The target was a bacterial protein containing a glyoxalase/fosfomycin resistance/dioxygenase domain. Its binding site combined strands, carrying the hydrophobic L8, L36 and F47 and the charged D6, R45, E49, E59 and R88, with loops that included a long C-terminal stretch.

Target sequence: MATTRDILLQTPHLQQATDFYRDVLGLEVFLNTPALVGLEAGSFRLFLEDADPLGPVLEFLTDDFDTTRRDLLDHGCTLILEDPTIPRCYLRDPFGLIFNLTLNPLANPSAQADADDPTLDRGNEKPPHY

The starting design was a 74-residue minibinder that met this site mainly through its first helix and the loop leading into it.

Starting binder sequence: GLMAHVEADYKGETLEAFIPFPGLKKDELSRTILDPLRNEAIDQAIEQMENRGYDVENNLTDVTVTAYNEEDLQ

Predicted complex (target, then binder):
Amino acid sequence: MATTRDILLQTPHLQQATDFYRDVLGLEVFLNTPALVGLEAGSFRLFLEDADPLGPVLEFLTDDFDTTRRDLLDHGCTLILEDPTIPRCYLRDPFGLIFNLTLNPLANPSAQADADDPTLDRGNEKPPHY
Amino acid sequence: GLMAHVEADYKGETLEAFIPFPGLKKDELSRTILDPLRNEAIDQAIEQMENRGYDVENNLTDVTVTAYNEEDLQ
Repeated sequence: MATTRDILLQTPHLQQATDFYRDVLGLEVFLNTPALVGLEAGSFRLFLEDADPLGPVLEFLTDDFDTTRRDLLDHGCTLILEDPTIPRCYLRDPFGLIFNLTLNPLANPSAQADADDPTLDRGNEKPPHY
Repeated sequence: GLMAHVEADYKGETLEAFIPFPGLKKDELSRTILDPLRNEAIDQAIEQMENRGYDVENNLTDVTVTAYNEEDLQ
């Protein structure tokens, strides 16, 4: 099991949250778009997403997604959402932590080759209608 | 910085947009931010396509997003 230093916070108050972390806490904005803001905190990066409230979400990387997912659900985690094509799932643990469980790219050489691919597509997920 | 290339089908025509994210690099993309980043790129691409006169609501299919570092193009 590994982690990254990226933390996601979803909020419908994106501009207010950005102003708070930038102006009150003094974090540097390195990415500023209408629906996604990135702030550098040194020990972690904070990403703010314009969405219904969720988070903070930590990132956990597993070497065996299906086994880890099953074990976490069996130990009292609840599923928030998932995408089996990546794969990843957002879980709430029994103690209040929210995390994104996803496959460690180093655990599968084919997945590492795919991680070097410039594509942002989500595998077998049906393309959104626009 | 990072450039997202968005392609889509619109009534048999291929549309594309290029969306910059100057604060990111390809090797800085964690799995957690891929979905929000993809959604942001698609939302900005849709805005560009509408500004060009396309009525994209419910008419885009086969949407793909690929990303690269701009500095790798020269």

All structures and binding outcomes described here were computed, and none was measured. Each candidate was made from, and compared with, the best design so far, called the template. Mutations always refer to the binder.

## Candidate 1: P36→A

Per the model, P36→A moved binding sharply upward. In the binder's first helix, proline had rested against target L36 and E49; alanine kept only the L36 contact. The pose shifted, bringing binder L24 against target F30 and giving binder S30 a backbone hydrogen bond to target D6, while binder F21 and A67 each gave up a contact. Proline disrupts helical hydrogen bonding, so its removal may have let the helix settle better. This candidate became the template.

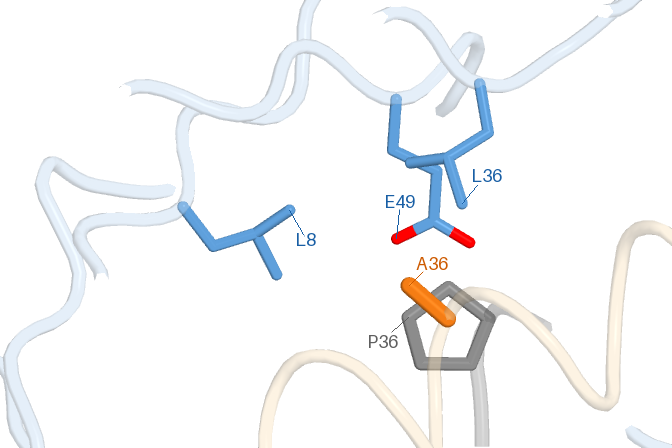
P36→A beside target L8, L36 and E49, with the old side chain gray, the new one orange and target residues blue. Throughout, dashed lines are the polar contacts of just the one model drawn; the discussion ignores those that don't recur across predictions.

## Candidate 2: F21→N, L37→P, N39→R, T66→S

The predicted binding verdict for F21→N, L37→P, N39→R and T66→S was much worse, and no reliable pose emerged. In the template, F21 lay against target T33, L37 against target L36, and N39 hydrogen-bonded to target E49. Replacing a hydrophobic helix residue with proline was a plausible cause, though it was not tested alone.

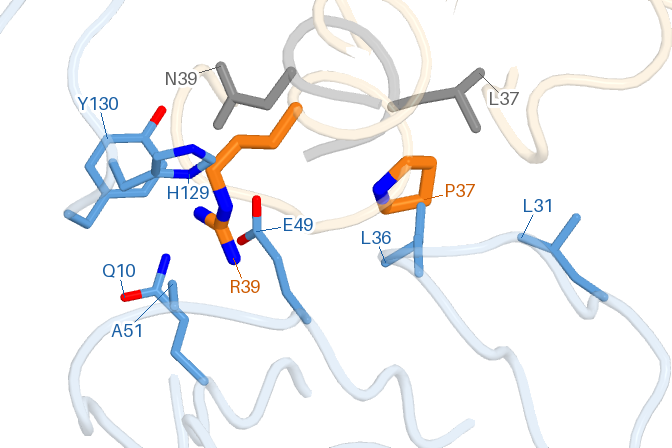
N39→R and L37→P laid onto the earlier pose, near target L36, E49 and Y130.

## Candidate 3: T61→S

Introduced into the template, T61→S produced no net change in predicted binding. This loop threonine had only grazed target N124, and serine made no lasting contact, so the lost methyl group apparently mattered little. The template was retained.

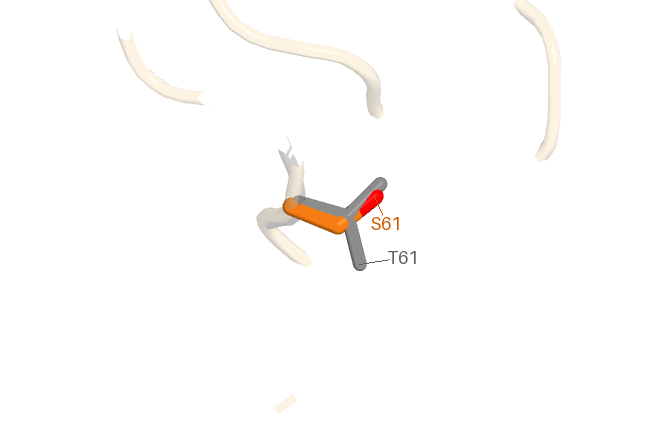
T61→S with the old binder laid onto the new pose and no target residue close enough to draw.

## Candidate 4: A36→Q, I46→V, V65→A, A67→P

With A36→Q, I46→V, V65→A and A67→P, modelled binding fell steeply. Glutamine traded alanine's contact with target L36 for a hydrogen bond to target E49, and in the shifted pose binder S30 lost its hydrogen bonds to target D6. The other mutated positions had little or no target contact, although proline at 67 could have distorted the binder's third strand.

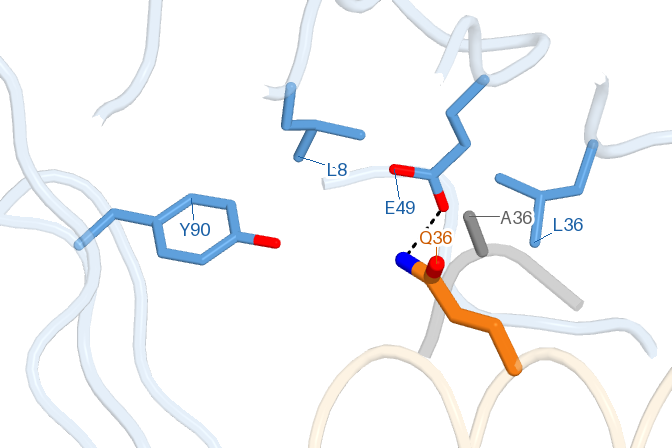
A36→Q with target L8, L36, E49 and Y90.

## Candidate 5: E28→Y, D35→F, N39→W, E40→Y

For E28→Y, D35→F, N39→W and E40→Y, the computed verdict was far worse, with no dependable placement of the binder. D35 had formed a salt bridge with target R88 and a hydrogen bond with Y90, while E40 had hydrogen-bonded to target T33 and the A35 backbone. Bulky aromatic rings probably could not replace this network, or N39's bond to target E49.

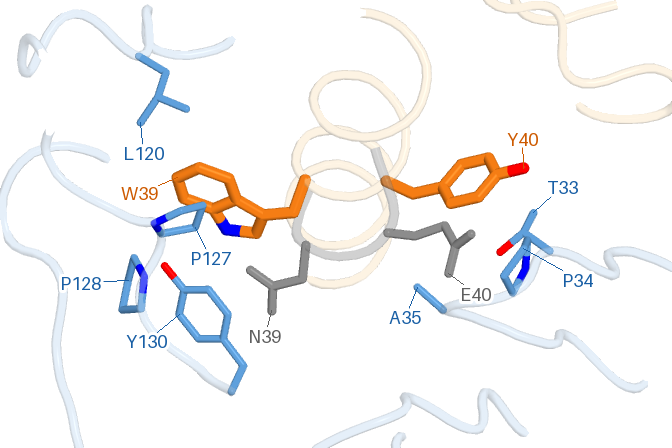
E40→Y and N39→W near target T33, A35, P128 and Y130.

## Candidate 6: R31→I, L34→M, D43→E, I46→L

Together, R31→I, L34→M, D43→E and I46→L produced neither a gain nor a loss in predicted binding. Although the pose shifted, isoleucine preserved arginine's backbone hydrogen bond to target E59 and its packing against target I86, R88 and T102. Position 31 therefore seemed not to require a positive charge. The other positions barely engaged the target, and none of the mutations was kept.

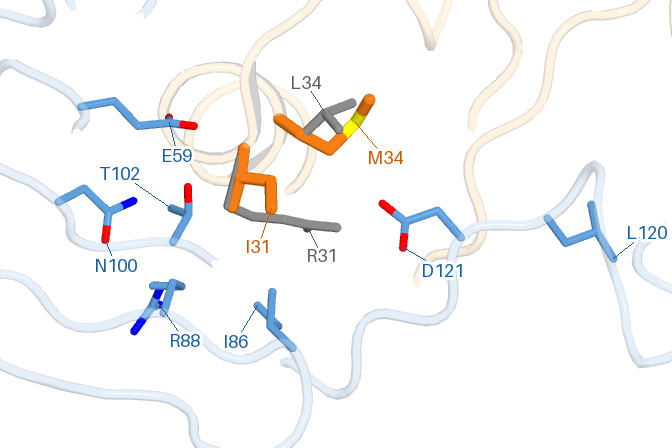
R31→I and L34→M near target E59, I86, R88 and T102.

## Candidate 7: I33→D, R38→K, E40→V, V63→I

Per the model, binding dropped sharply after I33→D, R38→K, E40→V and V63→I, and the pose became uncertain. I33 had nestled against target F47 and D6, where aspartate would put a charge beside both an aromatic ring and another acid. Valine also could not supply E40's side-chain hydrogen bonding around target T33. Either change could have contributed.

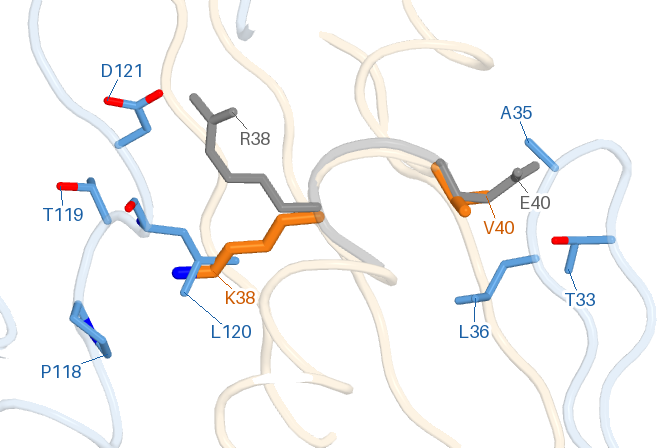
E40→V and R38→K laid onto the earlier pose, near target T33, A35 and D121.

## Candidate 8: E57→P

The predicted verdict for E57→P was steady. The pose shifted, but neither residue made a persistent target contact. Proline appeared tolerable in this loop away from the interface, though it offered no reason to change the template.

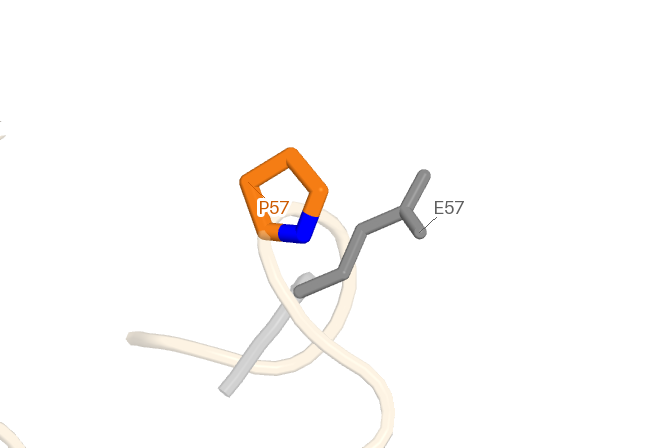
E57→P, with no target residue close enough to draw.

## Candidate 9: L29→V, S30→N, A36→R, D62→E

Introduced into the template, L29→V, S30→N, A36→R and D62→E produced a large loss in predicted binding and left no credible pose. Asparagine may have disturbed the hydrogen bonds between S30 and target D6, and arginine may have crowded the space alanine occupied against target L36. L29 and D62 had made only glancing contacts.

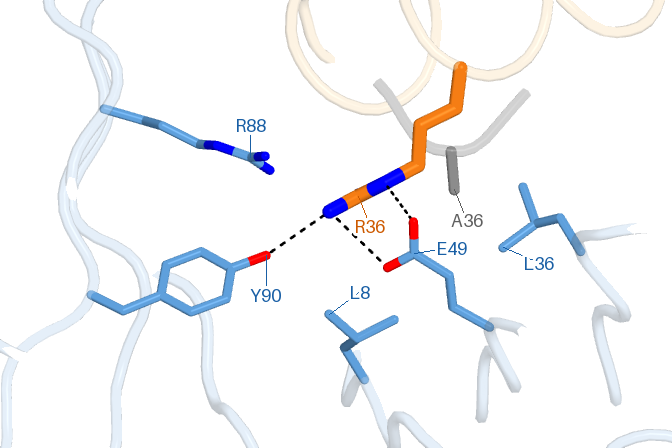
A36→R with target L8, L36, E49, R88 and Y90.

## Candidate 10: A36→T, D43→G, Q44→A, D62→S

After A36→T, D43→G, Q44→A and D62→S, modelled binding moved downward. Threonine touched target E49 instead of L36, the other positions lost their faint contacts, and the shifted pose lacked the backbone hydrogen bond from binder S30 to target D6. Both threonine and glycine favor helices less than the residues they replaced, so the cause may have been shared.

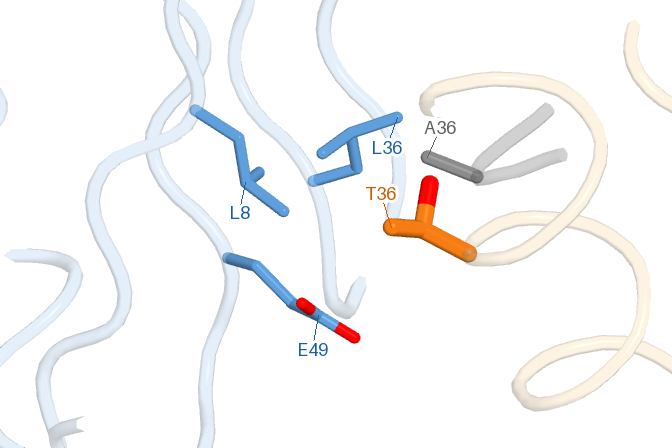
A36→T with target L8, L36 and E49.

## Candidate 11: F21→W, L29→I, I33→L, N39→S

The modelled verdict for F21→W, L29→I, I33→L and N39→S was considerably worse. Tryptophan only brushed target T33, leucine at 33 kept target F47 but lost D6, and serine lost the hydrogen bond to target E49. Binder S30 also lost its backbone bond to D6 as the pose moved. Even fairly conservative mutations apparently loosened the fit when combined.

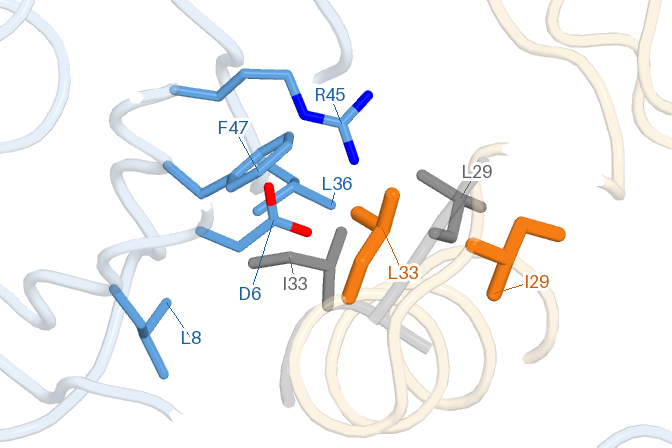
I33→L and L29→I near target D6, L8, R45 and F47.

## Candidate 12: R31→E, T32→D, N39→D, V63→R

In combination, R31→E, T32→D, N39→D and V63→R produced a severe loss in predicted binding, and the complex could not be modelled with confidence. T32 had touched target L8 and hydrogen-bonded to target E59 and N100. The mutations placed acids at 31 and 32 near E59, and at 39 near target E49, making charge repulsion a likely explanation.

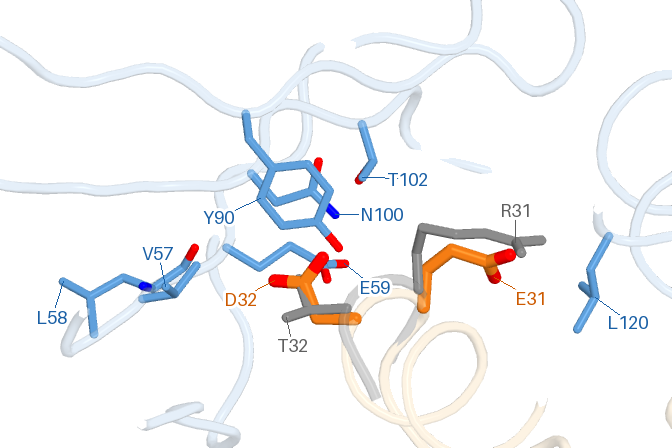
T32→D and R31→E laid onto the earlier pose, near target E59, Y90, N100 and T102.

## Candidate 13: S30→P

Per the model, S30→P lowered binding. Proline still lay against target T4 and D6, but both the backbone and side-chain hydrogen bonds to D6 disappeared, consistent with its lack of an amide hydrogen and a hydroxyl. Binder A36 gained a contact with target E49, which did not compensate. This lone mutation suggested that serine's hydrogen bonding mattered beyond its packing.

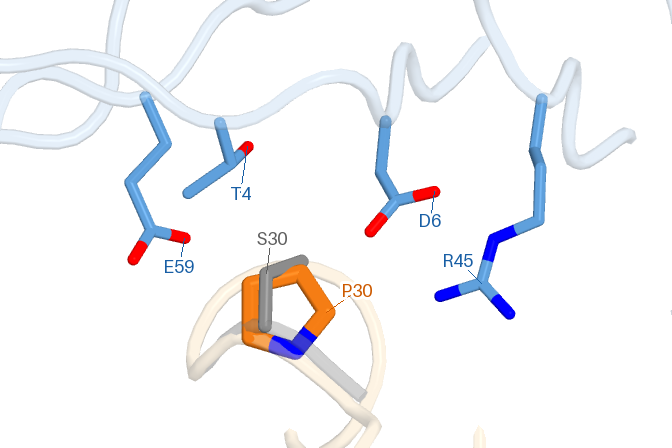
S30→P with target T4, D6, R45 and E59.

## Candidate 14: T32→D, I33→E, R38→E, N39→D

The computed verdict for T32→D, I33→E, R38→E and N39→D was far worse, without a trustworthy pose. Positions 32, 33 and 39 had faced the target acids E59, D6 and E49, respectively, and R38 had lain against target P127. Making this stretch of helix so negative probably combined repulsion with the loss of hydrophobic contact to target F47.

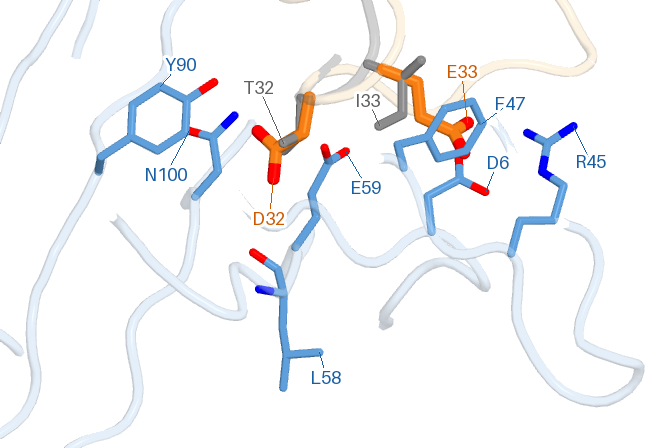
T32→D and I33→E laid onto the earlier pose, near target D6, F47, E59 and N100.

## Candidate 15: L29→K, D35→E, A36→S, E40→F

Introduced into the template, L29→K, D35→E, A36→S and E40→F produced a large predicted loss, and the binder's placement was unresolved. Phenylalanine removed the carboxylate that had engaged target T33, and serine put a polar group against target L36. Glutamate kept D35's charge, but its extra length may have fitted target R88 and Y90 poorly. The effects could not be separated.

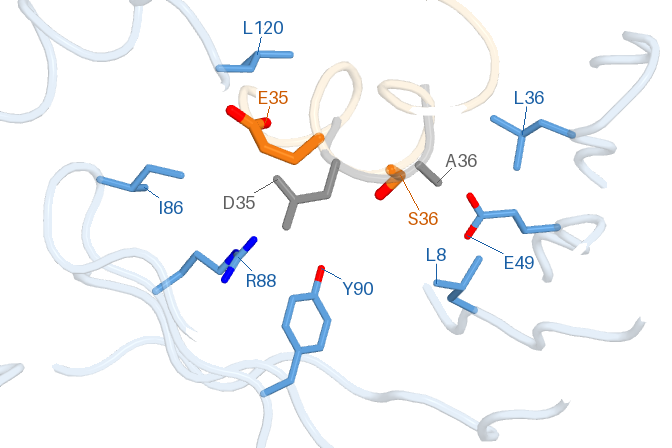
D35→E and A36→S laid onto the earlier pose, near target L36, E49, R88 and Y90.

## Candidate 16: E28→Y, N39→Q, D62→L, V63→I

Following E28→Y, N39→Q, D62→L and V63→I, predicted binding moved far downward, and no convincing pose remained. E28 had bonded to target R45 through its backbone, which tyrosine could in principle also do, and glutamine could still donate a hydrogen bond to target E49. D62 and V63 had been peripheral. The contacts did not explain so large a loss.

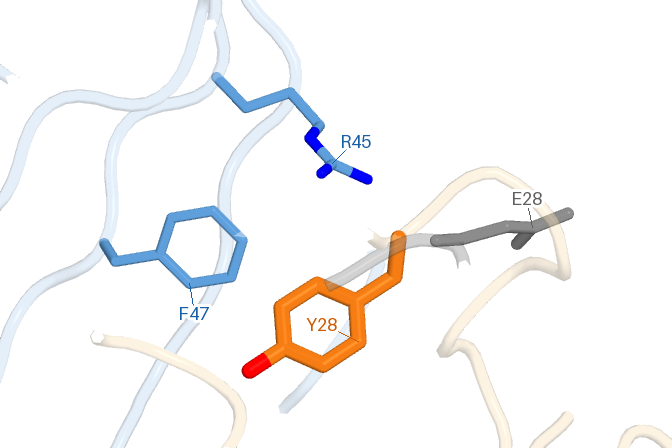
E28→Y with target R45 and F47.

## Candidate 17: A67→L

The predicted verdict for A67→L was unchanged. From the binder's third strand, alanine had made no stable target contact, and leucine only skimmed target D121. Binder L24 lost its contact with target F30. The larger side chain seemed to find no useful hydrophobic partner, and the template stood.

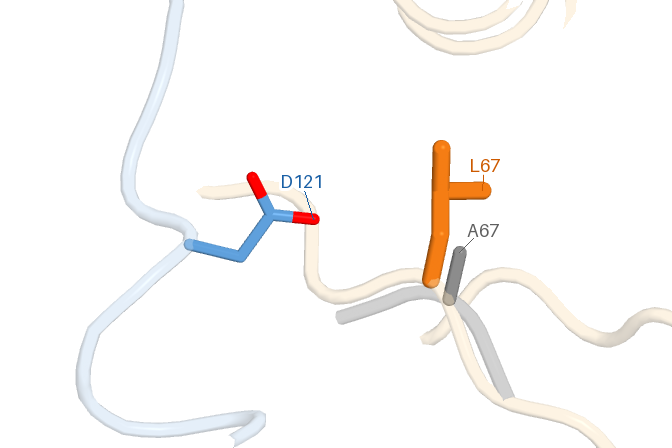
A67→L beside target D121.

## Candidate 18: D27→E, N39→R, D62→G, A67→L

Introduced into the template, D27→E, N39→R, D62→G and A67→L produced a gain in predicted binding. In a shifted pose, arginine replaced asparagine's hydrogen bond to target E49 with a salt bridge and lay against target P128 and H129. E27 made no lasting contact, while G62 and L67 only grazed the target.

Arginine's charge and reach offered the likeliest explanation, but N39→R was never isolated. It had also appeared in candidate 2, where the accompanying mutations may have masked any benefit. All four mutations passed into the new template.

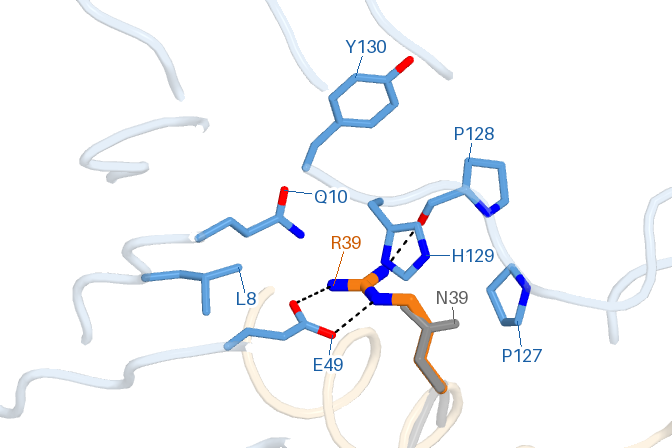
N39→R with target E49, P127, P128, H129 and Y130.

## Candidate 19: I46→S

Per the model, I46→S moved binding neither up nor down. Neither side chain at this helix position held a steady target contact, which probably explained why a polar residue could replace a hydrophobic one. The mutation was not kept.

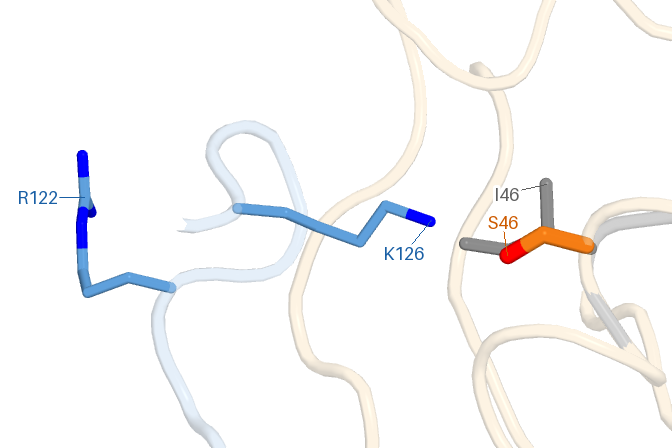
I46→S near target R122 and K126.

## The final design

Candidate 18 was the best design overall, carrying D27→E, P36→A, N39→R, D62→G and A67→L. It had a confidently modelled interface and was predicted to bind far better than the starting design.

Final binder sequence: GLMAHVEADYKGETLEAFIPFPGLKKEELSRTILDALRREAIDQAIEQMENRGYDVENNLTGVTVTLYNEEDLQ

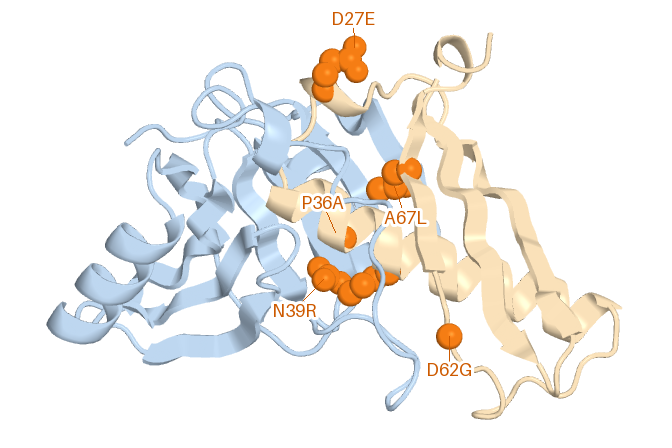
The whole final complex, with the target pale blue, the binder pale orange and side chains that differ from the start as orange spheres.

The predictions favored an interface carried by binder positions 30 to 40. The clearest preferences, from single mutations, were alanine over proline at 36, against target L36, and serine over proline at 30, hydrogen-bonding to target D6.

The remaining preferences were inferred from contacts and combined mutations. They favored threonine at 32 for target E59 and N100, hydrophobic I33 and L37 for target F47 and L36, aspartate at 35 for target R88 and Y90, arginine at 39 for target E49, and glutamate at 40 for target T33 and A35. Position 31 accepted arginine or isoleucine, and the peripheral positions 46, 57, 61 and 67 each tolerated a substitution.

The predictions disfavored candidates with proline in the contact helix, larger or polar residues at 36, aromatic replacements for the helix's hydrogen-bonding residues, or new acids facing target D6, E49 and E59.